Client: The target is IorB3: MISLNHDPYNLIITGVGGQGNVISSRMIGNMLAAKGFKITIGETFGASQRGGSVMSHVRISSTATLSPQIPIHQAHMVVSLEPMETLRVLESYGNPSTGVICNTRPTHPIGVISGRLSYPTLAEMKRAINLVSERAWFFDATQMATEIGDPIFANIIMAGALAATGELPLDRQVFEQTLKSKFTPDKVKLNLTAFDQGHAMINNYQTKDLN

My starting nanobody is: EVQLVESGGGLVQPGGSLRLSCAASGRPVSDLDLAWYRQAPGKGRELVAGITTSGYTFYADSVKGRFTISRDNAKNTLYLQMNSLRPEDTAVYYCVAKDEYYDDEEVDETVLGVYWGQGTLVTVSS

A model of the two together, with the target as the first chain:
């Protein structure tokens, strides 16, 4: 069994509207369970006054079944479909060593639509997220998914990005086998394309370090 | 090199107020993304508040409405005004600065450095 960088490893998957978050957490959990890990998944809905937020806690361990909720400030990785939700999760569960993979397409929460909340610019959110995490990767997974053919592929792109970080043993071959059991060859190819584009985004991510 | 020195901690009763200061040297605070973190005994460091180079501010839910982050560019100093203090606010408070260059053509930023102060103790007696 491949050792975890942290055991338990605490992963949060989040977004607005809830679409895709549950699917992403279950897909990632299944891939890791296939590698022999113990997976505990917990979901929180309406944890804030926003009402529409979804946050999935995925806890991975080689040895133990855990409580479904990650302790405050103990997230190791946040994978997010919405930038403002990313910052909100980090405020509760993040710490200076937390990693972040963030889809940059905004999906305004109910409070912003009603005028009760302001929504900062993408540049402001990126700076805030970088300030309160160890490492953050930003890209528009929604646009990438749309170019493949359907916005639903954004979840698969984010899973591929997570795999590329090397933090968890997310095996492309296990993913492909799961897809072949459910989908036609054409749909398998599209999902693998999405996964590979997310993976490549992380591997080709340019960082300038002038120190 | 950025150096950060916190001050203003002390003993205060519940409901009281304190203002923390973080004096920066080496770079203007206007060029830095700045935050306050705190660490209670036996706990990890947690976000309290942040302010970006553009002046966007954000706060942990536990302190919203009670704490205010600000900076004074002329004095090169970051502040945390803490009002309505509670025993659970007892912690060592740290100033942190992240010196980053952000290029709109890049997917990520250029990291010039991450700097932490030594911390200042705030005790709120119950």
């Amino acid at each position: 069994m491949i050792s975890l960088n942290h055991d338990p490893y605490n992963l949060i998957i989040t977004g607005v509207g809830g679409q895709g978050n549950v699917i992403s957490s279950r897909m990632i959990g299944n891939m890791l369970a296939a590698k022999g890990f113990k997976i505990t998944i917990g979901e929180t809905f309406g944890a804030s006054q926003r009402g529409g937020s979804v946050m999935s806690h995925v806890r991975i361990s080689s040895t133990a079944t855990l409580s479904p909720q990650i302790p405050i400030h103990q997230a190791h990785m946040v994978v997010s479909l919405e930038p403002m939700e990313t910052l909100r999760v980090l405020e509760s569960y993040g710490n200076p060593s937390t990693g972040v993979i963030c889809n940059t397409r905004p999906t305004h929460p109910i409070g912003v639509i009603s005028g009760r909340l302001s929504y900062p610019t993408l540049a402001e959110m990126k700076r805030a997220i970088n300030l309160v995490s160890e490492r953050a990767w930003f890209f528009d997974a929604t646009q990438m998914a749309t170019e493949i053919g359907d916005p639903i592929f954004a979840n698969i792109i984010m899973a591929g990005a997570l795999a590329a970080t090397g933090e968890l043993p997310l095996d492309r071959q296990v993913f492909e086998q799961t897809l072949k059991s459910k989908f036609t060859p054409d749909k398998v190819k599209l999902n693998l394309t999405a996964f590979d584009q997310g993976h490549a985004m992380i591997n080709n991510y340019q960082t300038k370090d002038l120190n | 090199e950025v150096q950060l020195v916190e001050s203003g901690g002390g003993l205060v009763q519940p409901g009281g107020s304190l203002r923390l200061s973080c004096a920066a040297s080496g770079r203007p605070v206007s060029d830095l993304d700045l935050a306050w973190y705190r660490q209670a005994p036996g706990k990890g460091r947690e976000l309290v508040a942040g302010i970006t180079t553009s002046g966007y501010t954000f706060y942990a839910d536990s302190v919203k409405g009670r704490f205010t982050i600000s900076r004074d560019n002329a004095k090169n100093t970051l502040y945390l005004q803490m009002n309505s203090l509670r025993p659970e606010d007892t912690a060592v408070y740290y100033c942190v600065a992240k010196d980053e260059y952000y290029d709109d053509e890049e997917v990520d930023e250029t990291v010039l450095g991450v700097y932490w102060g030594q911390g200042t103790l705030v005790t709120v007696s119950s």

How does it sit?

Consultant: All structures and binding outcomes here are computed predictions, not assay measurements. Numbering runs sequentially along each chain.

The nanobody lies against a target helix carrying E124, R127, A128, N130, L131 and V132. In the binder's CDR1, D33 forms a salt bridge with target R127, and A35 touches target L131. CDR2 brings T52, T53, Y56 and F58 against the same helix, while K98 and E109 in CDR3 hydrogen-bond to target N130. The framework meets target H73, E91 and P96.

Client: Taking that as the parent sequence, does T52→Q + V96→I reduce affinity for the target?

Consultant: Yes, predicted affinity drops sharply. Binder T52 rests against target R127 and A128, while V96 has no steady contact. The variant has no reliable pose. Glutamine may be too long to sit against the helix, but this step cannot separate the two replacements.

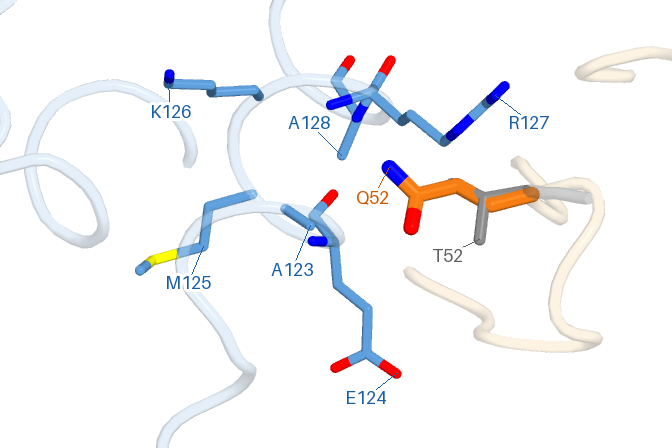
T52→Q overlaid on the parent's pose near target R127 and A128, with the old side chain gray, the new one orange and target residues blue. The close-ups each come from a single predicted structure, whose polar contacts are dashed; the text goes by what most predictions agree on, which may be fewer bonds.

Client: Which direction does binding move with V107→A?

Consultant: Predicted binding stays about flat. In CDR3, valine only grazes target Y205. Alanine lies against target F138 and Y205 and adds a backbone hydrogen bond to the latter, but these contacts bring no evident benefit, so V107 stays.

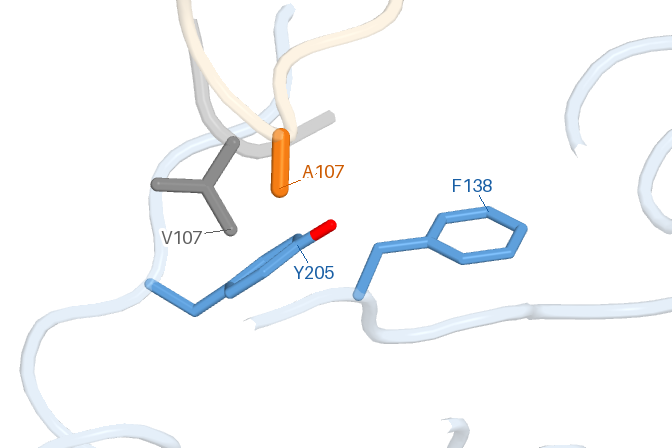
V107→A beside target F138 and Y205.

Client: Does the I51→T + Y56→V variant show enhanced affinity over the parent sequence?

Consultant: No, it is predicted to be greatly diminished. Binder I51 hardly reaches target L131, but Y56 spreads across target L87, P120, E124 and A128. The variant cannot be placed with confidence. Losing the broad ring is a plausible cause, though I51→T may contribute.

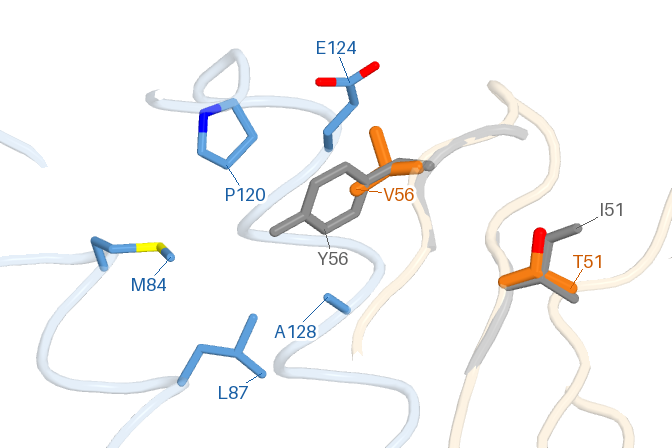
I51→T + Y56→V overlaid on the parent's pose near target L87, P120, E124 and A128.

Client: Describe the change in predicted affinity from Y56→E + E106→T.

Consultant: It falls steeply, and no dependable pose emerges. The binder gives up both the tyrosine ring and E106's salt bridge to target K208. Glutamate at 56 would also put negative charge near target E124. Any of these could matter.

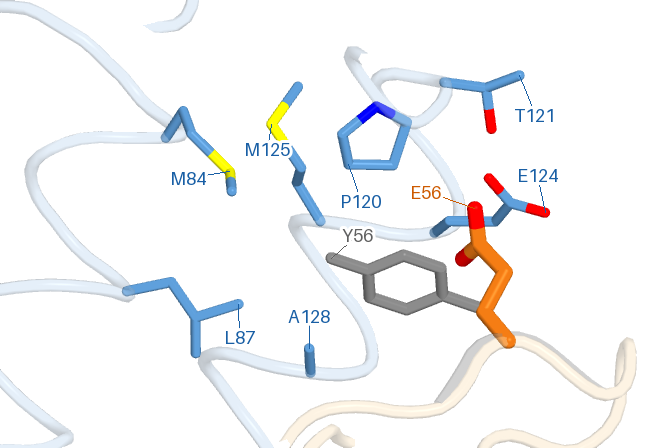
Y56→E overlaid on the parent's pose near target L87, P120 and E124.

Client: True or false: L34→F + Y56→H strengthens binding.

Consultant: False; modelled binding gets much weaker, with no trustworthy pose. L34 in CDR1 only brushes target L131, so a bulkier residue might chiefly disturb the nanobody itself. Histidine keeps a ring at 56, but a smaller, more polar one. Neither replacement can be blamed alone.

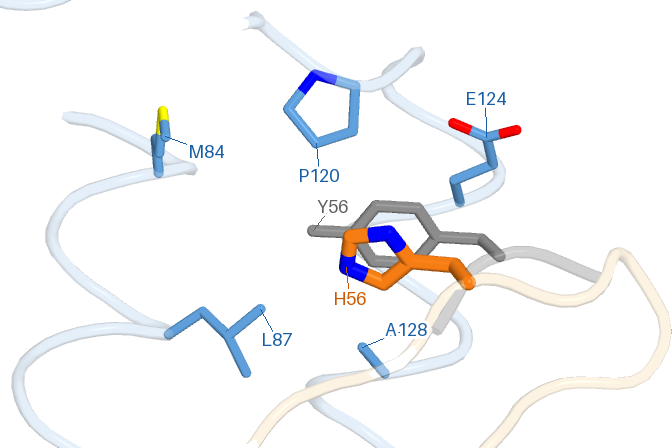
Y56→H beside target L87, P120 and E124.

Client: Does K98→I reduce affinity?

Consultant: Yes, computed affinity decreases greatly. Binder K98 hydrogen-bonds to the backbone of target N130 and leans on N130 and L131. The variant's placement is uncertain, but isoleucine's side chain cannot donate that bond, which suggests the lysine's tip matters.

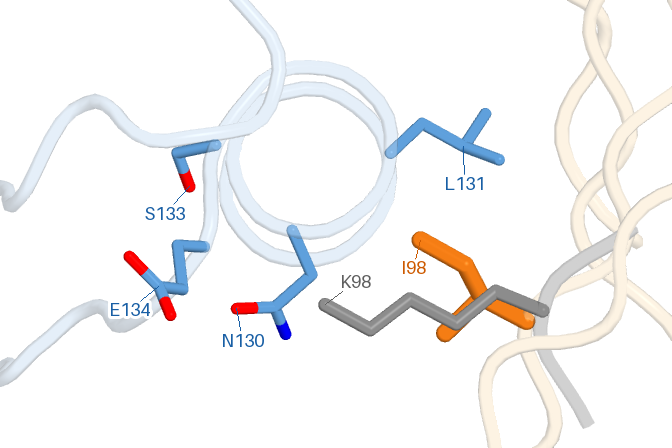
K98→I beside target N130, L131 and S133.

Client: Which way does binding go with S54→H?

Consultant: Essentially nowhere, in the prediction. This CDR2 serine scarcely reaches target E124. Histidine makes fuller contact with it to no clear advantage, so the parent sequence is still the starting one.

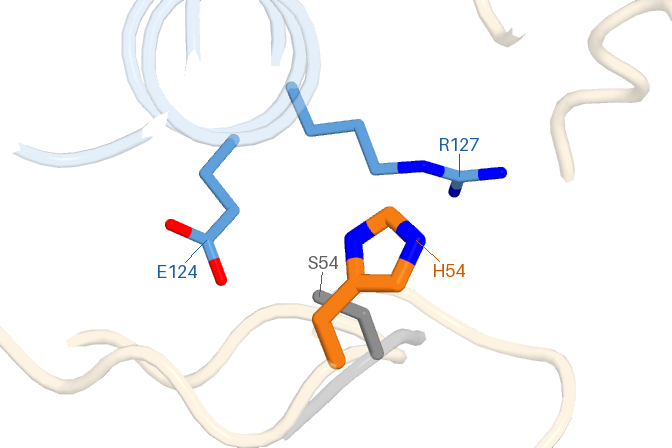
S54→H beside target E124 and R127.

Client: Does E109→L enhance affinity over the parent sequence?

Consultant: Yes, predicted affinity is enhanced. Glutamate's hydrogen bond to target N130 gives way to leucine resting against target R127. Binder Y102 also gains contact with target A123, while T53 loses its hold on R127. A nonpolar side chain may suit the hydrocarbon stems along this helix. L109 is carried forward.

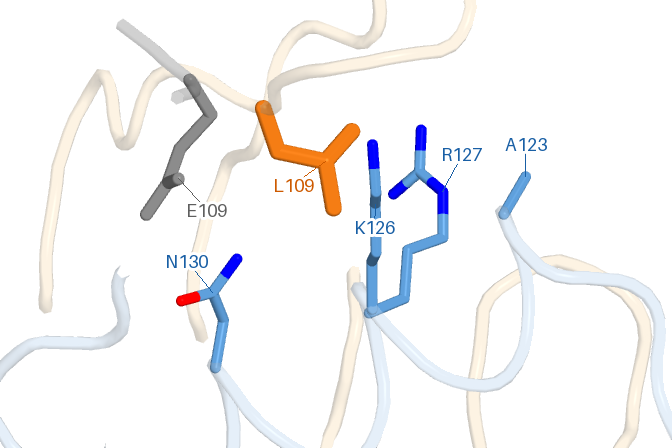
E109→L beside target A123, K126, R127 and N130.

Client: What happens to predicted affinity with T52→E?

Consultant: It falls a long way. Threonine fits against target R127 and A128, whereas glutamate yields no convincing pose despite the arginine's opposite charge. Together with the glutamine step, this suggests there is little room for a long polar side chain.

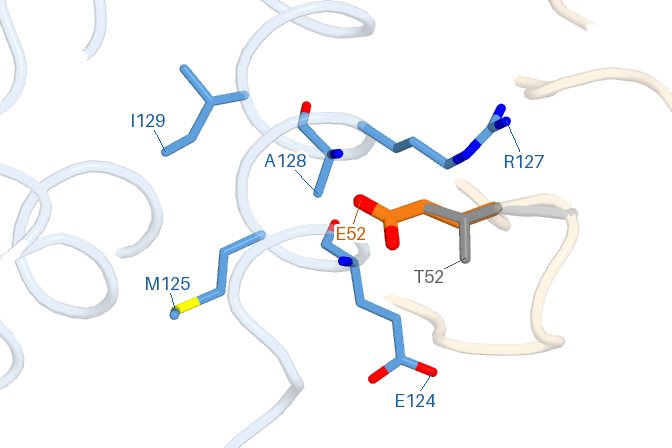
T52→E overlaid on the parent's pose near target E124, R127 and A128.

Client: True or false: E106→L strengthens binding.

Consultant: False; expected binding is essentially unchanged. In the current parent sequence, E106 has a backbone hydrogen bond with target K126. Leucine makes no lasting contact, so that bond appears dispensable. E106 stays.

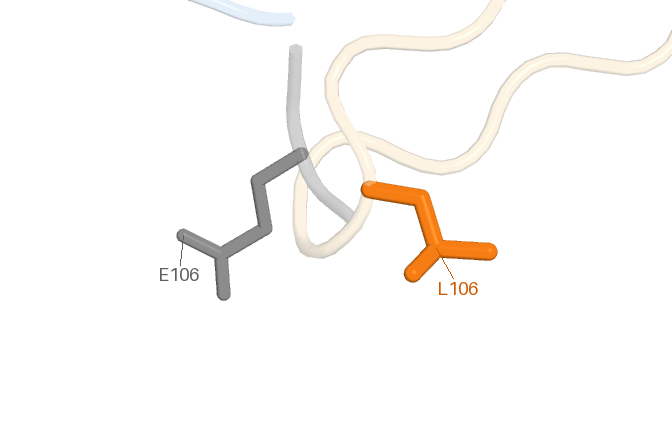
E106→L with the old binder overlaid on the new pose and no target residue close enough to draw.

Client: Does Y56→L reduce affinity?

Consultant: Yes, modelled affinity decreases. Tyrosine here covers target L87, P120 and A128. Leucine touches P120 and E124 but loses the other two, so hydrophobic character apparently cannot substitute for the ring's reach.

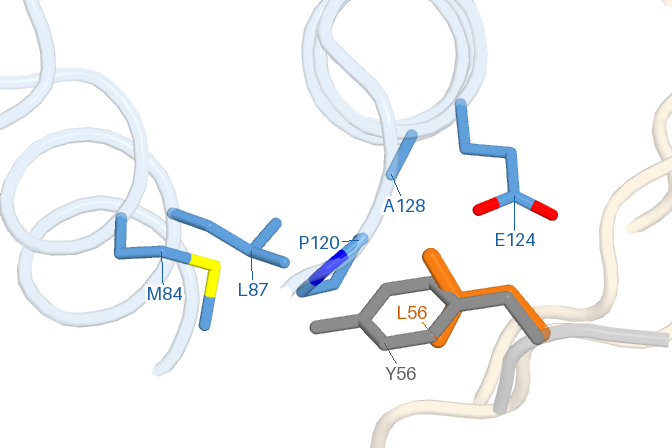
Y56→L beside target L87, P120, E124 and A128.

Client: Which direction does binding move with E100→V?

Consultant: Strongly upward, by prediction. This CDR3 glutamate only skims target R127, N130 and L131, and valine likewise skims the first two, so the contacts do not explain the gain. Removing a charge from a very acidic loop might favor its bound shape. V100 joins L109 in the parent sequence.

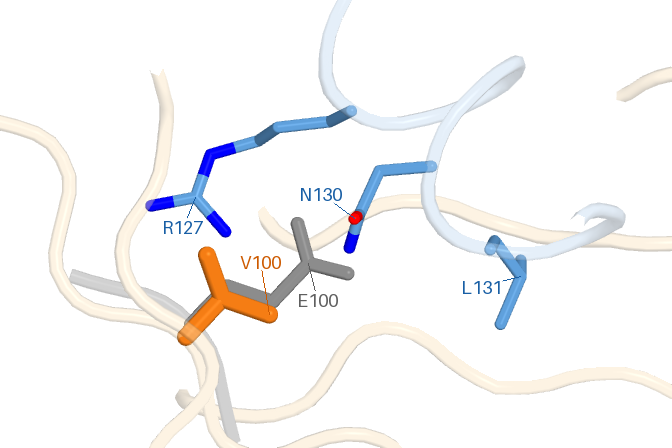
E100→V beside target R127, N130 and L131.

Client: Does the K98→I + D108→Q variant show enhanced affinity?

Consultant: No, computed affinity is much diminished. Binder I98 still touches target L131 but lacks lysine's hydrogen bonds to the backbone of N130 and S133. Q108 stays against target Y205 without aspartate's hydrogen bond. Binder Y37 gains a bond to target L131's backbone, while A35 loses contact with that residue. Since K98→I alone is damaging in an earlier parent sequence, it is the likelier cause.

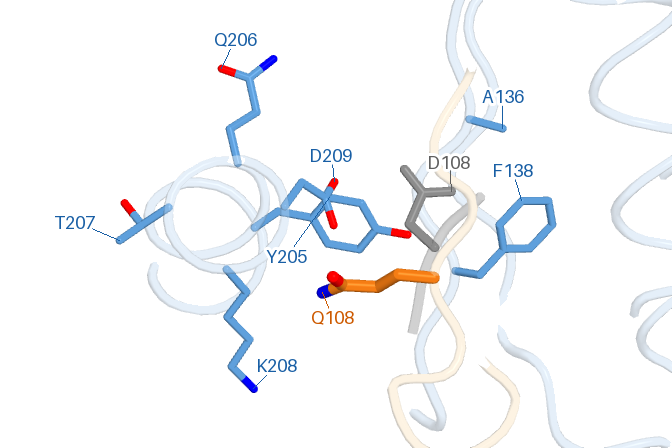
D108→Q beside target F138, Y205 and K208.

Client: Describe the change in predicted affinity from V111→Y.

Consultant: It drops heavily. In CDR3, valine lightly touches target N130 and N211, and tyrosine makes only glancing contact with target N130, S133 and E134. Binder L109 also loses contact with target K126, so the larger ring may displace the loop.

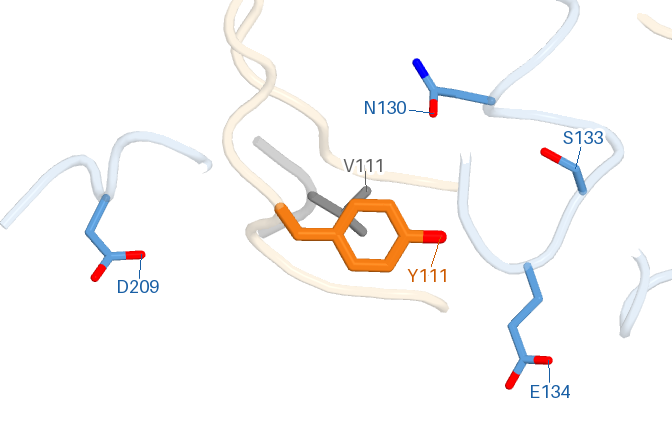
V111→Y beside target N130, S133 and E134.

Client: True or false: F58→L strengthens binding.

Consultant: False; predicted binding is about the same. Phenylalanine spans target L87, A128, L131 and V132, and leucine keeps only V132. The binder also loses E46's hydrogen bond to target H73, L47's contact with target E91 and Y56's with target E124. New hydrogen bonds, from Y37 to target L131's backbone and from T53 to target R127, may compensate. F58 stays.

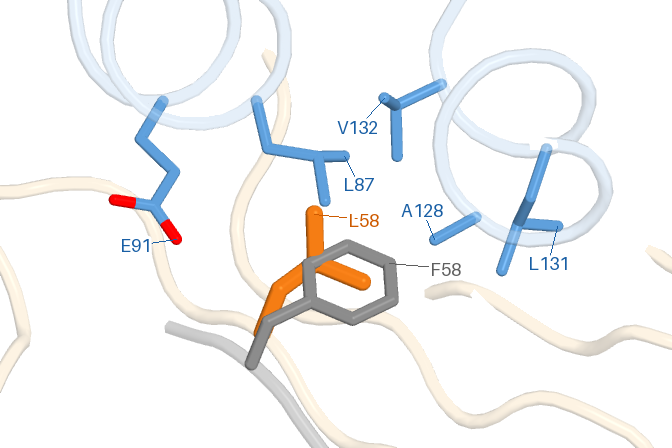
F58→L beside target L87, A128, L131 and V132.

Client: Does Y56→I reduce affinity?

Consultant: Yes, a large decrease is predicted. In this parent sequence, tyrosine reaches target L87, P120, E124, M125 and A128, while isoleucine retains only E124. As with leucine, a shorter aliphatic side chain seems unable to cover this largely nonpolar patch.

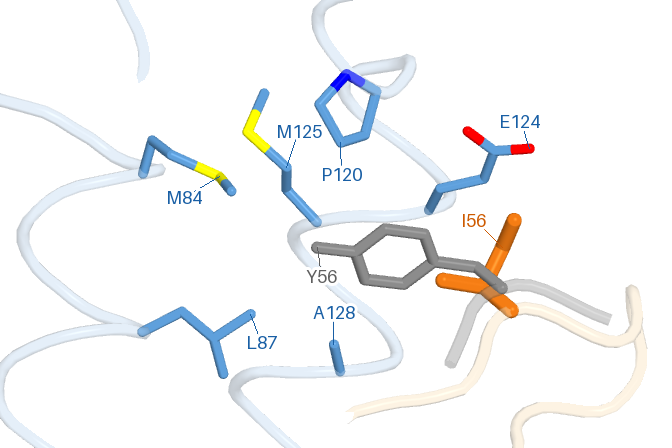
Y56→I beside target L87, P120, E124, M125 and A128.

Client: Which way does binding move with T52→V + V107→G?

Consultant: Upward, in the model. Binder V52 keeps threonine's contacts with target R127 and A128, and G107 keeps a backbone hydrogen bond with target K126. Binder T53 regains contact with R127, while Y56 loses A128. Valine offers threonine's shape without the hydroxyl, and glycine may let CDR3 relax, but neither effect is isolated. Both are carried forward.

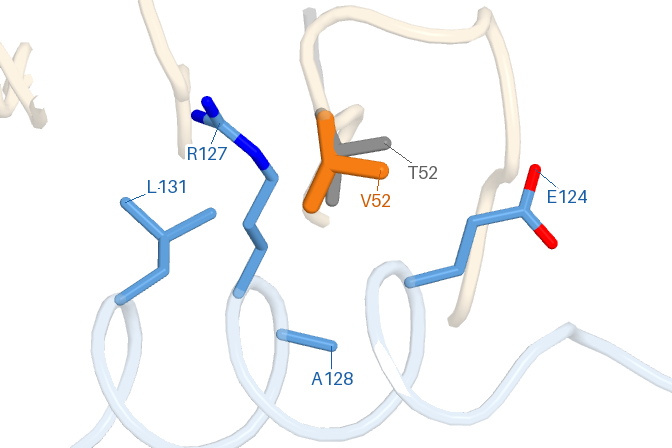
T52→V beside target E124, R127, A128 and L131.

Client: Does G107→D enhance affinity over that parent sequence?

Consultant: No, predicted affinity is comparable. Both residues make the backbone hydrogen bond with target K126, which suggests the side chain matters little here. G107 stays.

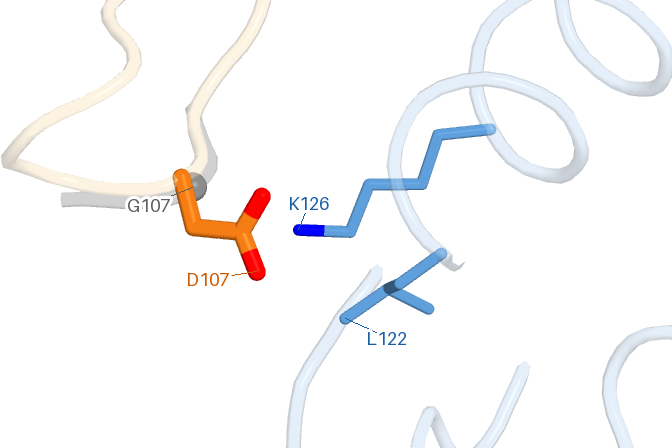
G107→D beside target L122 and K126.

Client: Which design ranks best overall?

Consultant: The one carrying T52→V + E100→V + V107→G + E109→L, which has a confidently modelled interface and is predicted to bind far better than the start.

Its sequence is: EVQLVESGGGLVQPGGSLRLSCAASGRPVSDLDLAWYRQAPGKGRELVAGIVTSGYTFYADSVKGRFTISRDNAKNTLYLQMNSLRPEDTAVYYCVAKDVYYDDEEGDLTVLGVYWGQGTLVTVSS

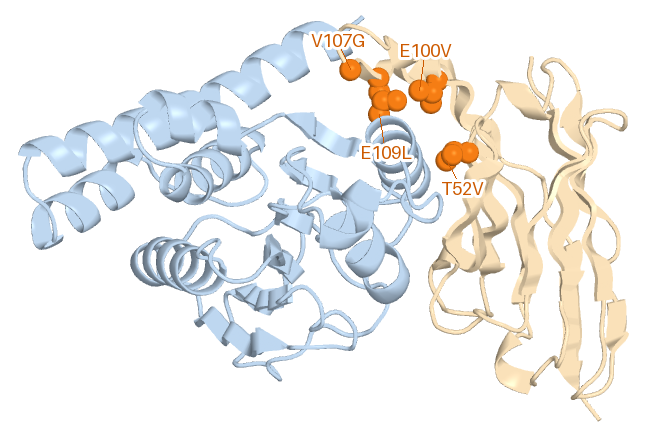
The final complex, with the target pale blue, the binder pale orange and side chains that differ from the start as orange spheres.

Client: So what does this target want from a binder?

Consultant: The predictions favor nonpolar contact along the helix around target R127 and L131, secured by a few polar anchors. On the binder, that means tyrosine at 56 to reach target L87 and P120, and lysine at 98 to bond to the backbone of target N130 and S133. Position 52 suits a short, branched side chain, while valine at 100 and leucine at 109 are preferred to glutamate.

Binder D33's salt bridge to target R127 and the framework contacts with target H73 and P96 persist, though no step tests them directly. Binder positions 54, 58, 106 and 107 tolerate the single replacements tried. The predictions argue against long polar residues at 52, smaller side chains at 56, losing the lysine at 98 and a bulky ring at 111.